A surface that mixes carboxylates with prolines, alanines and leucines poses a problem for any binder, which must cover the nonpolar patches without leaving the acidic groups stripped of water and unpaired. The helices and loops at this site on a MaoC family dehydratase from Micrococcales presented such a surface to a nanobody. All structures and binding outcomes below came from computation, not experiment.

Target sequence: MTAPQHVELVERRLGPVAPQDMALMAEVLEDPNPIHLDVEAVKAMALGDRLINQGPTNLGYVIDMLQANFPGLRLNRLRARFLSNVCDGDEVVAGGRVDEAGAEGMVKCTVWLDVIGGNRAIEGTATLTPAV

Starting nanobody: EVQLQASGGGFVQPGGSLRLSCAASGSTSSILAVGWFRQAPGKEREFVSAINKDRGDNSYYADSVKGRFTISRDNSKNTVYLQMNSLRAEDTATYYCAPYLRGVTPSYYKYWGQGTQVTVSS

The two are predicted to dock like this:
């Protein structure tokens, strides 16, 4: 049964973000920006004093939340703005709300990723459709 | 095992230039990037610059050296260079190069070698 409009999604809490996962992501992406791997690089580049999580990983938390809320749907479109960093040791909350539930089972959502005790890291929109 | 050897240090006057070399040998396929670091007496080691080992031209710089230093690589020689221009007294330090390796966090500081001394003095 489809929920009413503007229903908040079930949030997903993830983390704390760990350096080992950042090292793995650097390998997977073949893009070893030292801000993900080396706190001395973060400091020297005037970006703070903790490792900075990769943007694709932060987006993955939002995608995991969407998949948990909509296991029978396919993510068709995701548009995101990266607003602030997620750093090692942070815990995050991925959340969203349904903006539209429409024709042929299409769902449009506003989505976000928040650092617990910190700032919003991501805001965006998602469109999900049946997996046919 | 991978080994990195820094060289090319020396004495130079303020405003001068120097080029450092970091030659890699051994199992270089495990290297994701090469970093330059420096340590002055009585100070903590600090990050200076890094460059991706593979295709792509991604390079990274500490704020204190941005615009003055240029990192580059020559993969045919397995060598990374640090071109240092407009040198200042505060650039005086021992310079080290070290790898960012696949499958590990950066914890390889204990195998830094002797480094190469850069002294900027009138």
């Amino acid at each position: 049964m489809t929920a009413p409009q503007h229903v908040e999604l079930v949030e997903r809490r993830l983390g704390p973000v760990a350096p080992q996962d950042m090292a793995l992501m650097a390998e997977v992406l073949e893009d070893p920006n030292p801000i993900h791997l080396d706190v001395e690089a973060v400091k020297a580049m005037a970006l703070g004093d903790r490792l900075i999580n990769q943007g694709p990983t932060n987006l993955g938390y939002v995608i995991d939340m969407l998949q948990a809320n909509f296991p029978g749907l396919r993510l068709n479109r995701l548009r995101a703005r990266f607003l602030s960093n997620v750093c090692d040791g942070d815990e995050v909350v991925a959340g969203g709300r349904v903006d539209e539930a429409g024709a042929e089972g299409m769902v449009k959502c506003t989505v976000w990723l928040d650092v617990i005790g910190g700032n919003r890291a991501i805001e965006g929109t998602a469109t999900l459709t049946p997996a046919v | 095992e991978v080994q990195l050897q820094a060289s090319g240090g020396g004495f130079v006057q303020p405003g001068g230039s120097l080029r450092l070399s970091c030659a890699a040998s051994g199992s270089t396929s495990s290297i994701l990037a090469v970093g330059w670091f420096r340590q002055a007496p009585g100070k903590e080691r600090e990050f200076v610059s890094a460059i991706n080992k593979d295709r792509g031209d991604n390079s990274y710089y500490a704020d204190s050296v941005k615009g003055r230093f240029t990192i580059s690589r020559d993969n045919s020689k397995n060598t990374v260079y640090l071109q240092m221009n407009s040198l200042r007294a505060e650039d005086t330090a021992t310079y080290y190069c070290a790898p960012y390796l696949r499958g590990v966090t950066p914890s390889y500081y204990k195998y830094w070698g002797q480094g190469t001394q850069v002294t900027v003095s009138s």

Residues were numbered sequentially along each chain, with no antibody scheme. In the starting model, nanobody L32, A33 and N52 gathered around target P32, while framework residues F47, Y60, A62 and D63 lay along the target between N33 and M45. CDR3 met the target's acids E27, E30 and D38. Each mutant was compared with the parent, the best design up to that point, and all changes were in the nanobody.

The combination N52→Q, Y100→V and R102→G severely underperformed in silico, yielding no reliable bound structure. In the parent, N52 of CDR2 touched target P32. In CDR3, Y100 lay against target P34, L37 and D38 and hydrogen-bonded to D38, while R102 formed a salt bridge with target E30. Valine and glycine could supply neither polar interaction, although the loss could not be assigned to any one change.

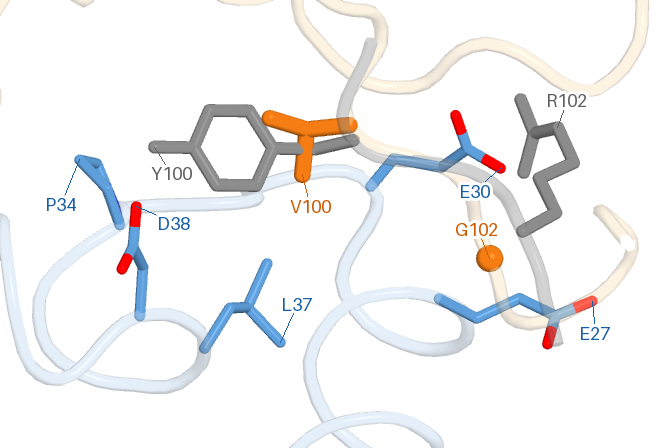
Y100→V and R102→G overlaid on the parent's pose near target E30, P34, L37 and D38, with old side chains gray, new ones orange and target residues blue. Here and below, any dashes link polar atoms that lie close in one sampled model; only those that persist from model to model count as bonds in the text.

With N52→F, D54→L and S107→E, the modelled interface deteriorated sharply and no dependable pose remained. Neither D54 in CDR2 nor S107 in CDR3 had held a steady contact. Suspicion therefore fell on position 52, where a phenyl ring may have been too large for the space beside target P32.

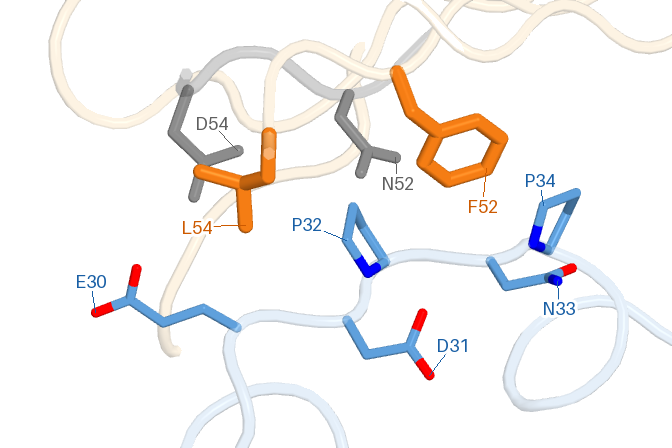
N52→F and D54→L beside target residues E30 to P34.

A50→L with R102→N was predicted to diminish binding greatly, and the complex could not be placed with confidence. A50 in CDR2 had only grazed target P34, so leucine may have crowded it. Asparagine, short and neutral, could not reproduce arginine's salt bridge to target E30.

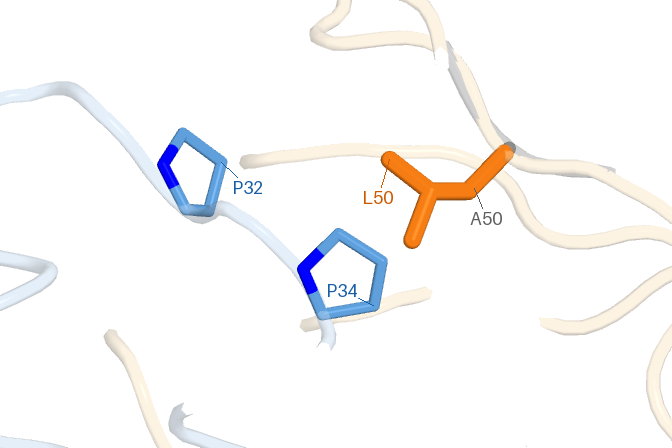
A50→L superimposed on the parent's pose, with target P32 and P34.

The CDR3 pair G103→R and T105→K also underperformed badly in silico, leaving the pose unresolved. The backbone of G103 had hydrogen-bonded to target E27, and T105 had brushed target A23. Positive charge might seem suited to this acidic neighborhood, but long side chains may not have fitted where the loop ran close to the helix.

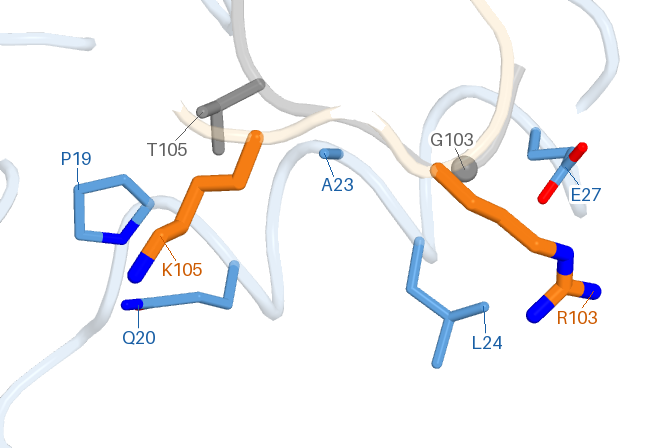
G103→R and T105→K near target Q20, A23, L24 and E27.

L32→M and A50→I caused a steep deterioration of the modelled interface, again without a credible pose. Methionine replaced the branched CDR1 leucine that rested on target P32. As a second enlargement of position 50 had now accompanied a collapse, room near target P34 seemed limited, though neither enlargement was tested alone.

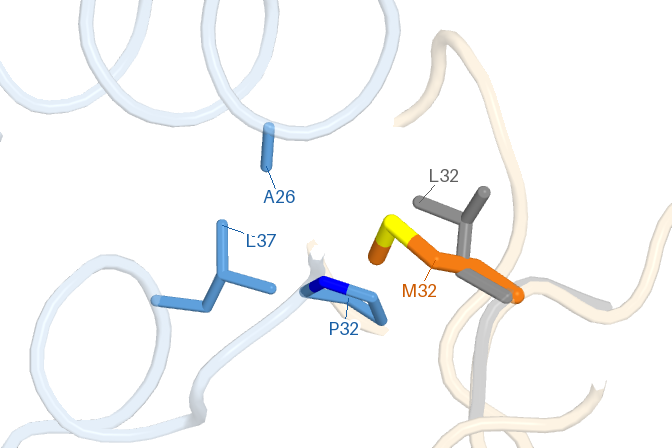
L32→M laid onto the parent's pose among target A26, P32 and L37.

Introducing N52→F, Y100→G and T105→N was predicted to diminish binding drastically, and no trustworthy complex emerged. Glycine removed both the ring that covered target P34 and L37 and the hydroxyl available to target D38. Phenylalanine again altered the contact with target P32, whereas T105 had little contact to lose.

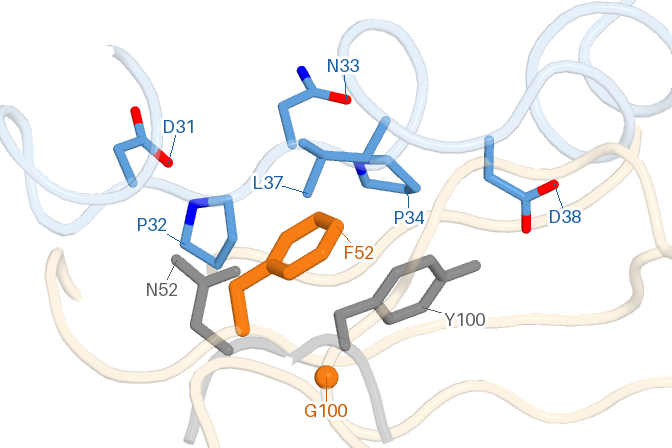
Y100→G and N52→F overlaid on the parent's pose, with target P32, P34, L37 and D38.

The mutant carrying Y100→H and T105→Q underperformed in silico. Histidine still lay against target L37 but lost the contacts with P34 and D38, including the hydrogen bond, suggesting that a smaller ring did only part of tyrosine's job. Q105 merely skimmed target Q20, and nanobody Y60 lost its contact with target M45.

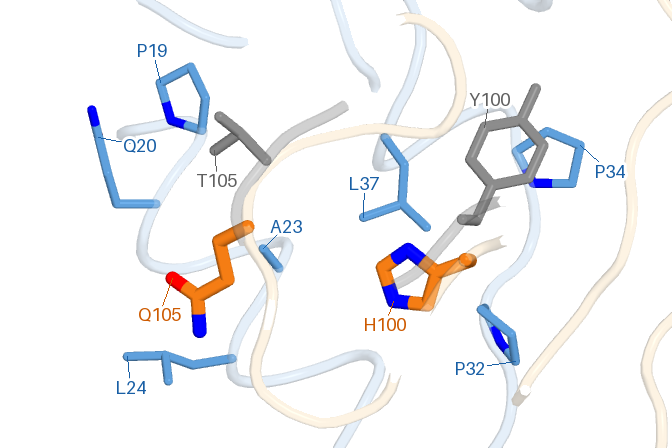
Y100→H and T105→Q with target Q20, A23, P34 and L37.

For N52→F with N58→I, both in CDR2, the modelled interface deteriorated severely and no pose was reliable. N58 had been only marginally in touch with target D31. The recurrence of F52 in a collapsed model strengthened the inference that it fitted poorly against target P32.

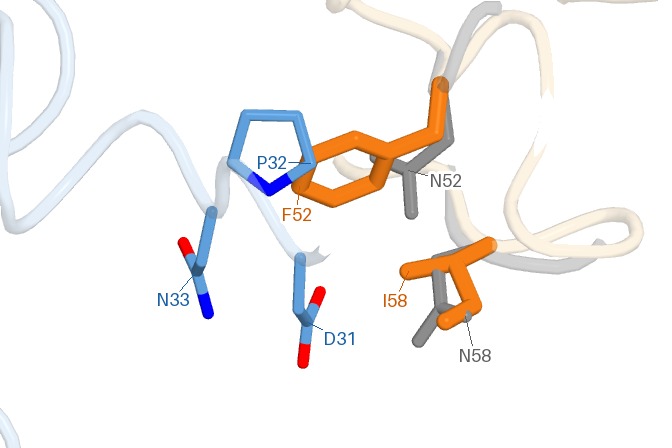
N52→F and N58→I superimposed on the parent's pose beside target D31, P32 and N33.

K53→W, Y108→Q and K110→R together outperformed the parent in silico. None of the original residues had a steady contact. W53 in CDR2 still had none and Q108 in CDR3 only grazed target Q20, but R110 formed a salt bridge with target D38, while the hydrogen bond from nanobody Y109 to that aspartate disappeared. Pairing the carboxylate with a guanidinium group was the likeliest source of the gain, although it was not isolated. This mutant became the parent.

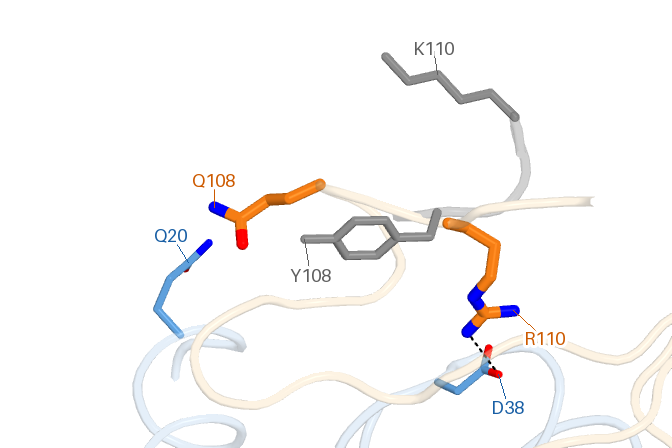
Y108→Q and K110→R near target Q20 and D38, with the earlier nanobody laid onto the new pose.

Y100→I with P106→E was predicted to diminish binding heavily, giving no convincing pose. Both original CDR3 residues had rested on target L37 and D38. Isoleucine could not hydrogen-bond to D38, and glutamate probably brought a repelling charge near it while removing proline's constraint on the loop.

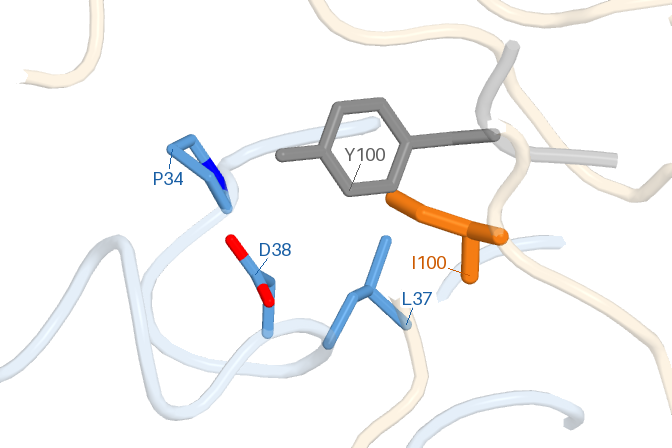
Y100→I with target P34, L37 and D38.

The modelled interface deteriorated with R55→K and P106→N, and the nanobody adopted a different pose. In the parent, R55 of CDR2 lay against target E30 and formed a salt bridge with it, whereas K55 only brushed target A46. N106 left target L37 and D38 for P56. Conserving the charge at 55 was thus insufficient to hold the arrangement, at least with the proline gone.

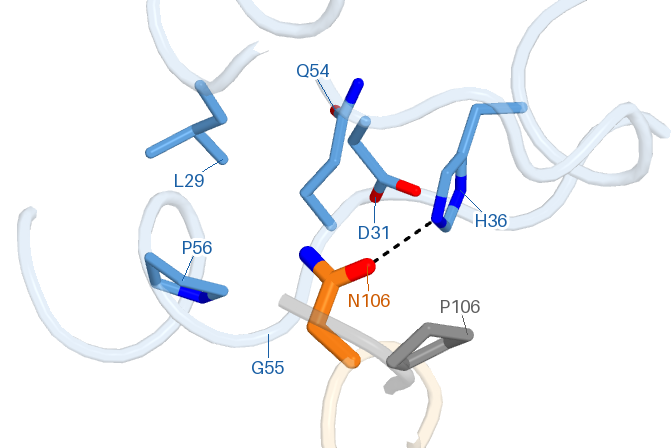
P106→N near target Q54, G55 and P56, with the parent laid onto the new pose.

A33→S in CDR1 and V104→L in CDR3 were predicted to boost binding. Serine sat against target P32 as alanine had, and leucine, like valine, scarcely reached target A23. Nanobody P106 lost its contact with target D38. The contacts did not explain the gain, but both changes were carried into the new parent.

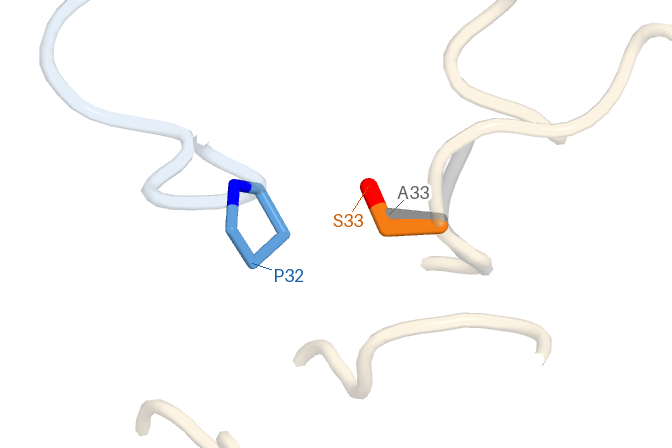
A33→S beside target P32.

The set L32→F, Y100→N and L104→M underperformed this parent in silico. F32 extended beyond target P32 to A26, E27, E30 and L37, and nanobody G103 regained its backbone hydrogen bond to E27. However, N100 kept only a faint contact with target L37, and M104 remained marginal at target A23. Nanobody Y60 and T105 also lost touch with target M45 and P19, respectively. The broader reach of F32 apparently could not offset these losses.

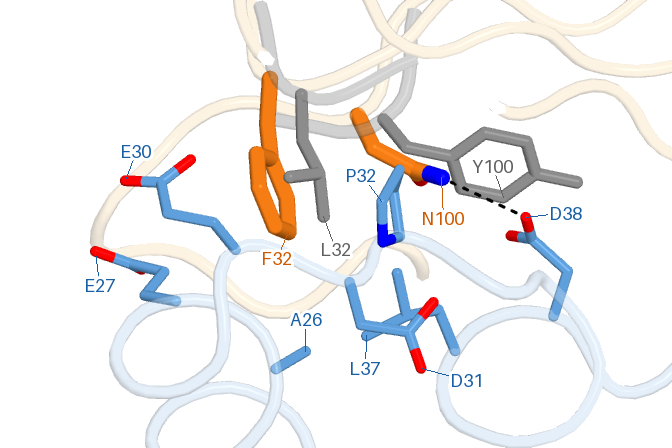
L32→F and Y100→N among target A26, E27, E30, P32, L37 and D38.

N52→G and T105→I led to a drastic deterioration of the modelled interface, with no secure pose. Glycine deleted the side chain that met target P32, and isoleucine replaced a threonine that by now rested on target P19 and Q20. With both larger and smaller replacements accompanying collapse, position 52 may have depended on asparagine's particular size and polarity.

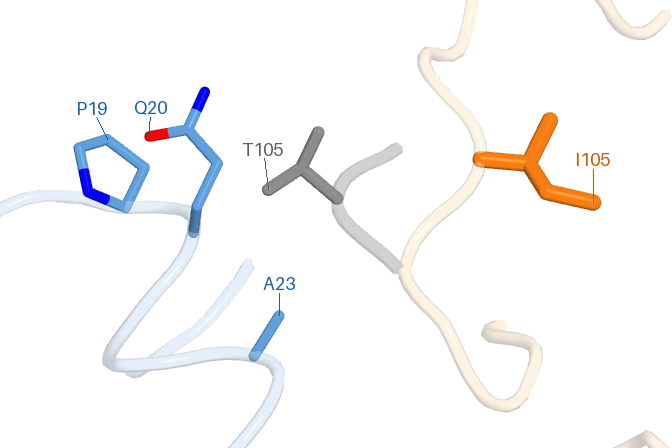
T105→I overlaid on the parent's pose near target P19, Q20 and A23.

Combining R55→K, G103→R and P106→S was predicted to diminish binding substantially. K55 retained only a slight contact with target E30 in place of the salt bridge. R103 grazed target E27 without pairing with it, and S106 lost proline's hold on target L37. The contacts of nanobody Y100 with target P34 and of T105 with target P19 vanished, as did the bridge from R110 to target D38, suggesting that CDR3 had been unseated.

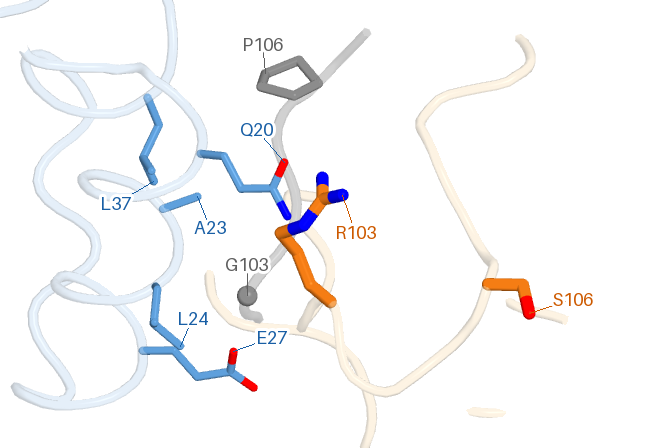
G103→R and P106→S with target A23, L24, E27 and L37.

The S33→Q and Y100→G mutant underperformed by a wide margin in silico, and its pose shifted. Q33 left target P32 to hydrogen-bond with the backbone of target G117, while G100 only skimmed target G118 and N119. Nanobody F47, N52 and D63 lost their respective contacts with target E40, P32 and M45. The new hydrogen bond probably reflected displacement rather than a better fit.

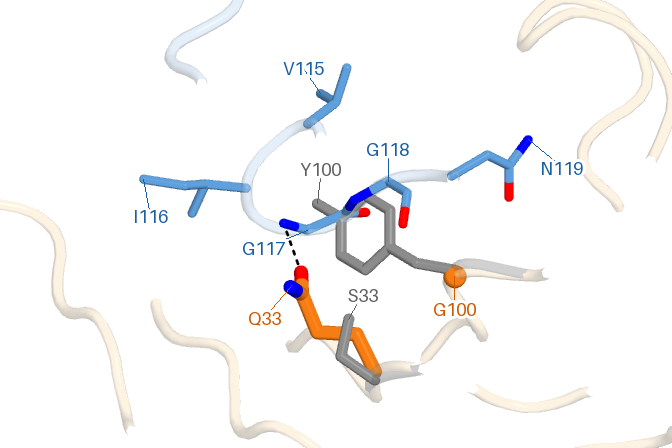
Y100→G and S33→Q near target G117, G118 and N119, with the parent laid onto the new pose.

Under Y100→R, G103→Y and P106→L, the modelled interface deteriorated profoundly and the pose became uncertain. Arginine could in principle pair with target D38, but might not replace an aromatic ring over P34 and L37. Tyrosine added bulk where glycine had lain close to target A23, L24 and E27, and leucine removed the rigid proline at target L37.

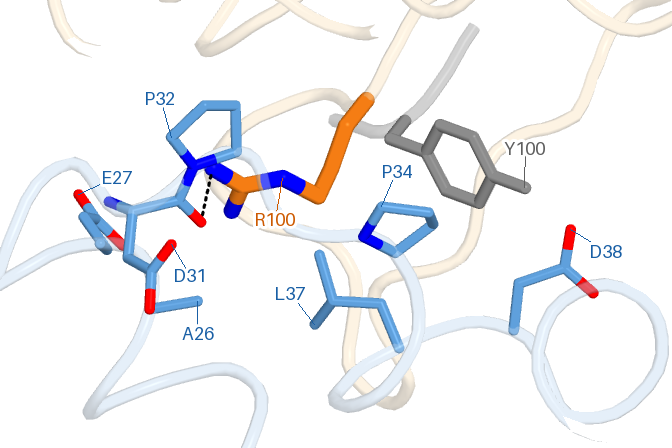
Y100→R surrounded by target E27, P32, P34, L37 and D38.

S33→A with T105→I left predicted binding essentially unchanged, and the parent was retained. Alanine kept the contact with target P32, while isoleucine held target P19 but not Q20. This tolerance pointed to N52→G as the more likely cause of the earlier collapse involving I105, and suggested that the hydroxyl of S33 was dispensable.

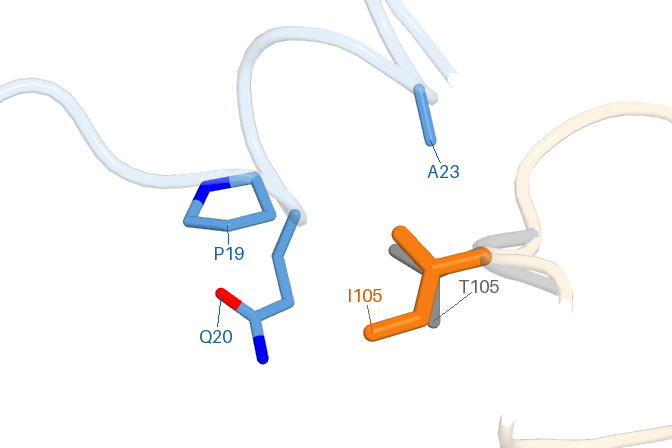
T105→I beside target P19, Q20 and A23.

The best design overall carried A33→S, K53→W, V104→L, Y108→Q and K110→R. It far outperformed the starting nanobody in silico, and its interface was predicted with confidence.

Final nanobody: EVQLQASGGGFVQPGGSLRLSCAASGSTSSILSVGWFRQAPGKEREFVSAINWDRGDNSYYADSVKGRFTISRDNSKNTVYLQMNSLRAEDTATYYCAPYLRGLTPSQYRYWGQGTQVTVSS

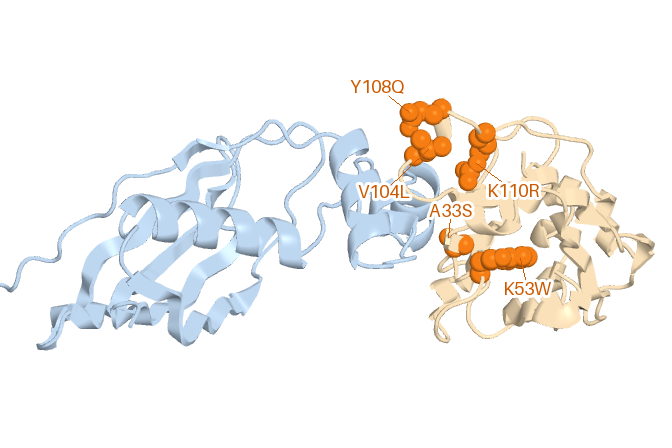
The final complex, with the target pale blue, the nanobody pale orange and side chains differing from the start as orange spheres.

The predictions favored a binder that fitted closely over the target's prolines and paired its acids, with the caveat that no change was tested singly. Nanobody Y100 appeared central, offering a ring to target P34 and L37 and a hydrogen bond to D38, and every mutant replacing it underperformed. Arginines at 55 and 102 paired with target E30, and another at 110 with D38. Target P32 was covered by L32, N52 and a small alanine or serine at 33, and target L37 by P106. Threonine or isoleucine served at 105 against target P19. The unaltered framework residues F47, Y60, A62 and D63 supplied packing from target P32 to M45 and a backbone hydrogen bond to A44. The models argued against enlarging nanobody A50 or G103, replacing N52, Y100 or P106, or giving up the arginines that met target E30.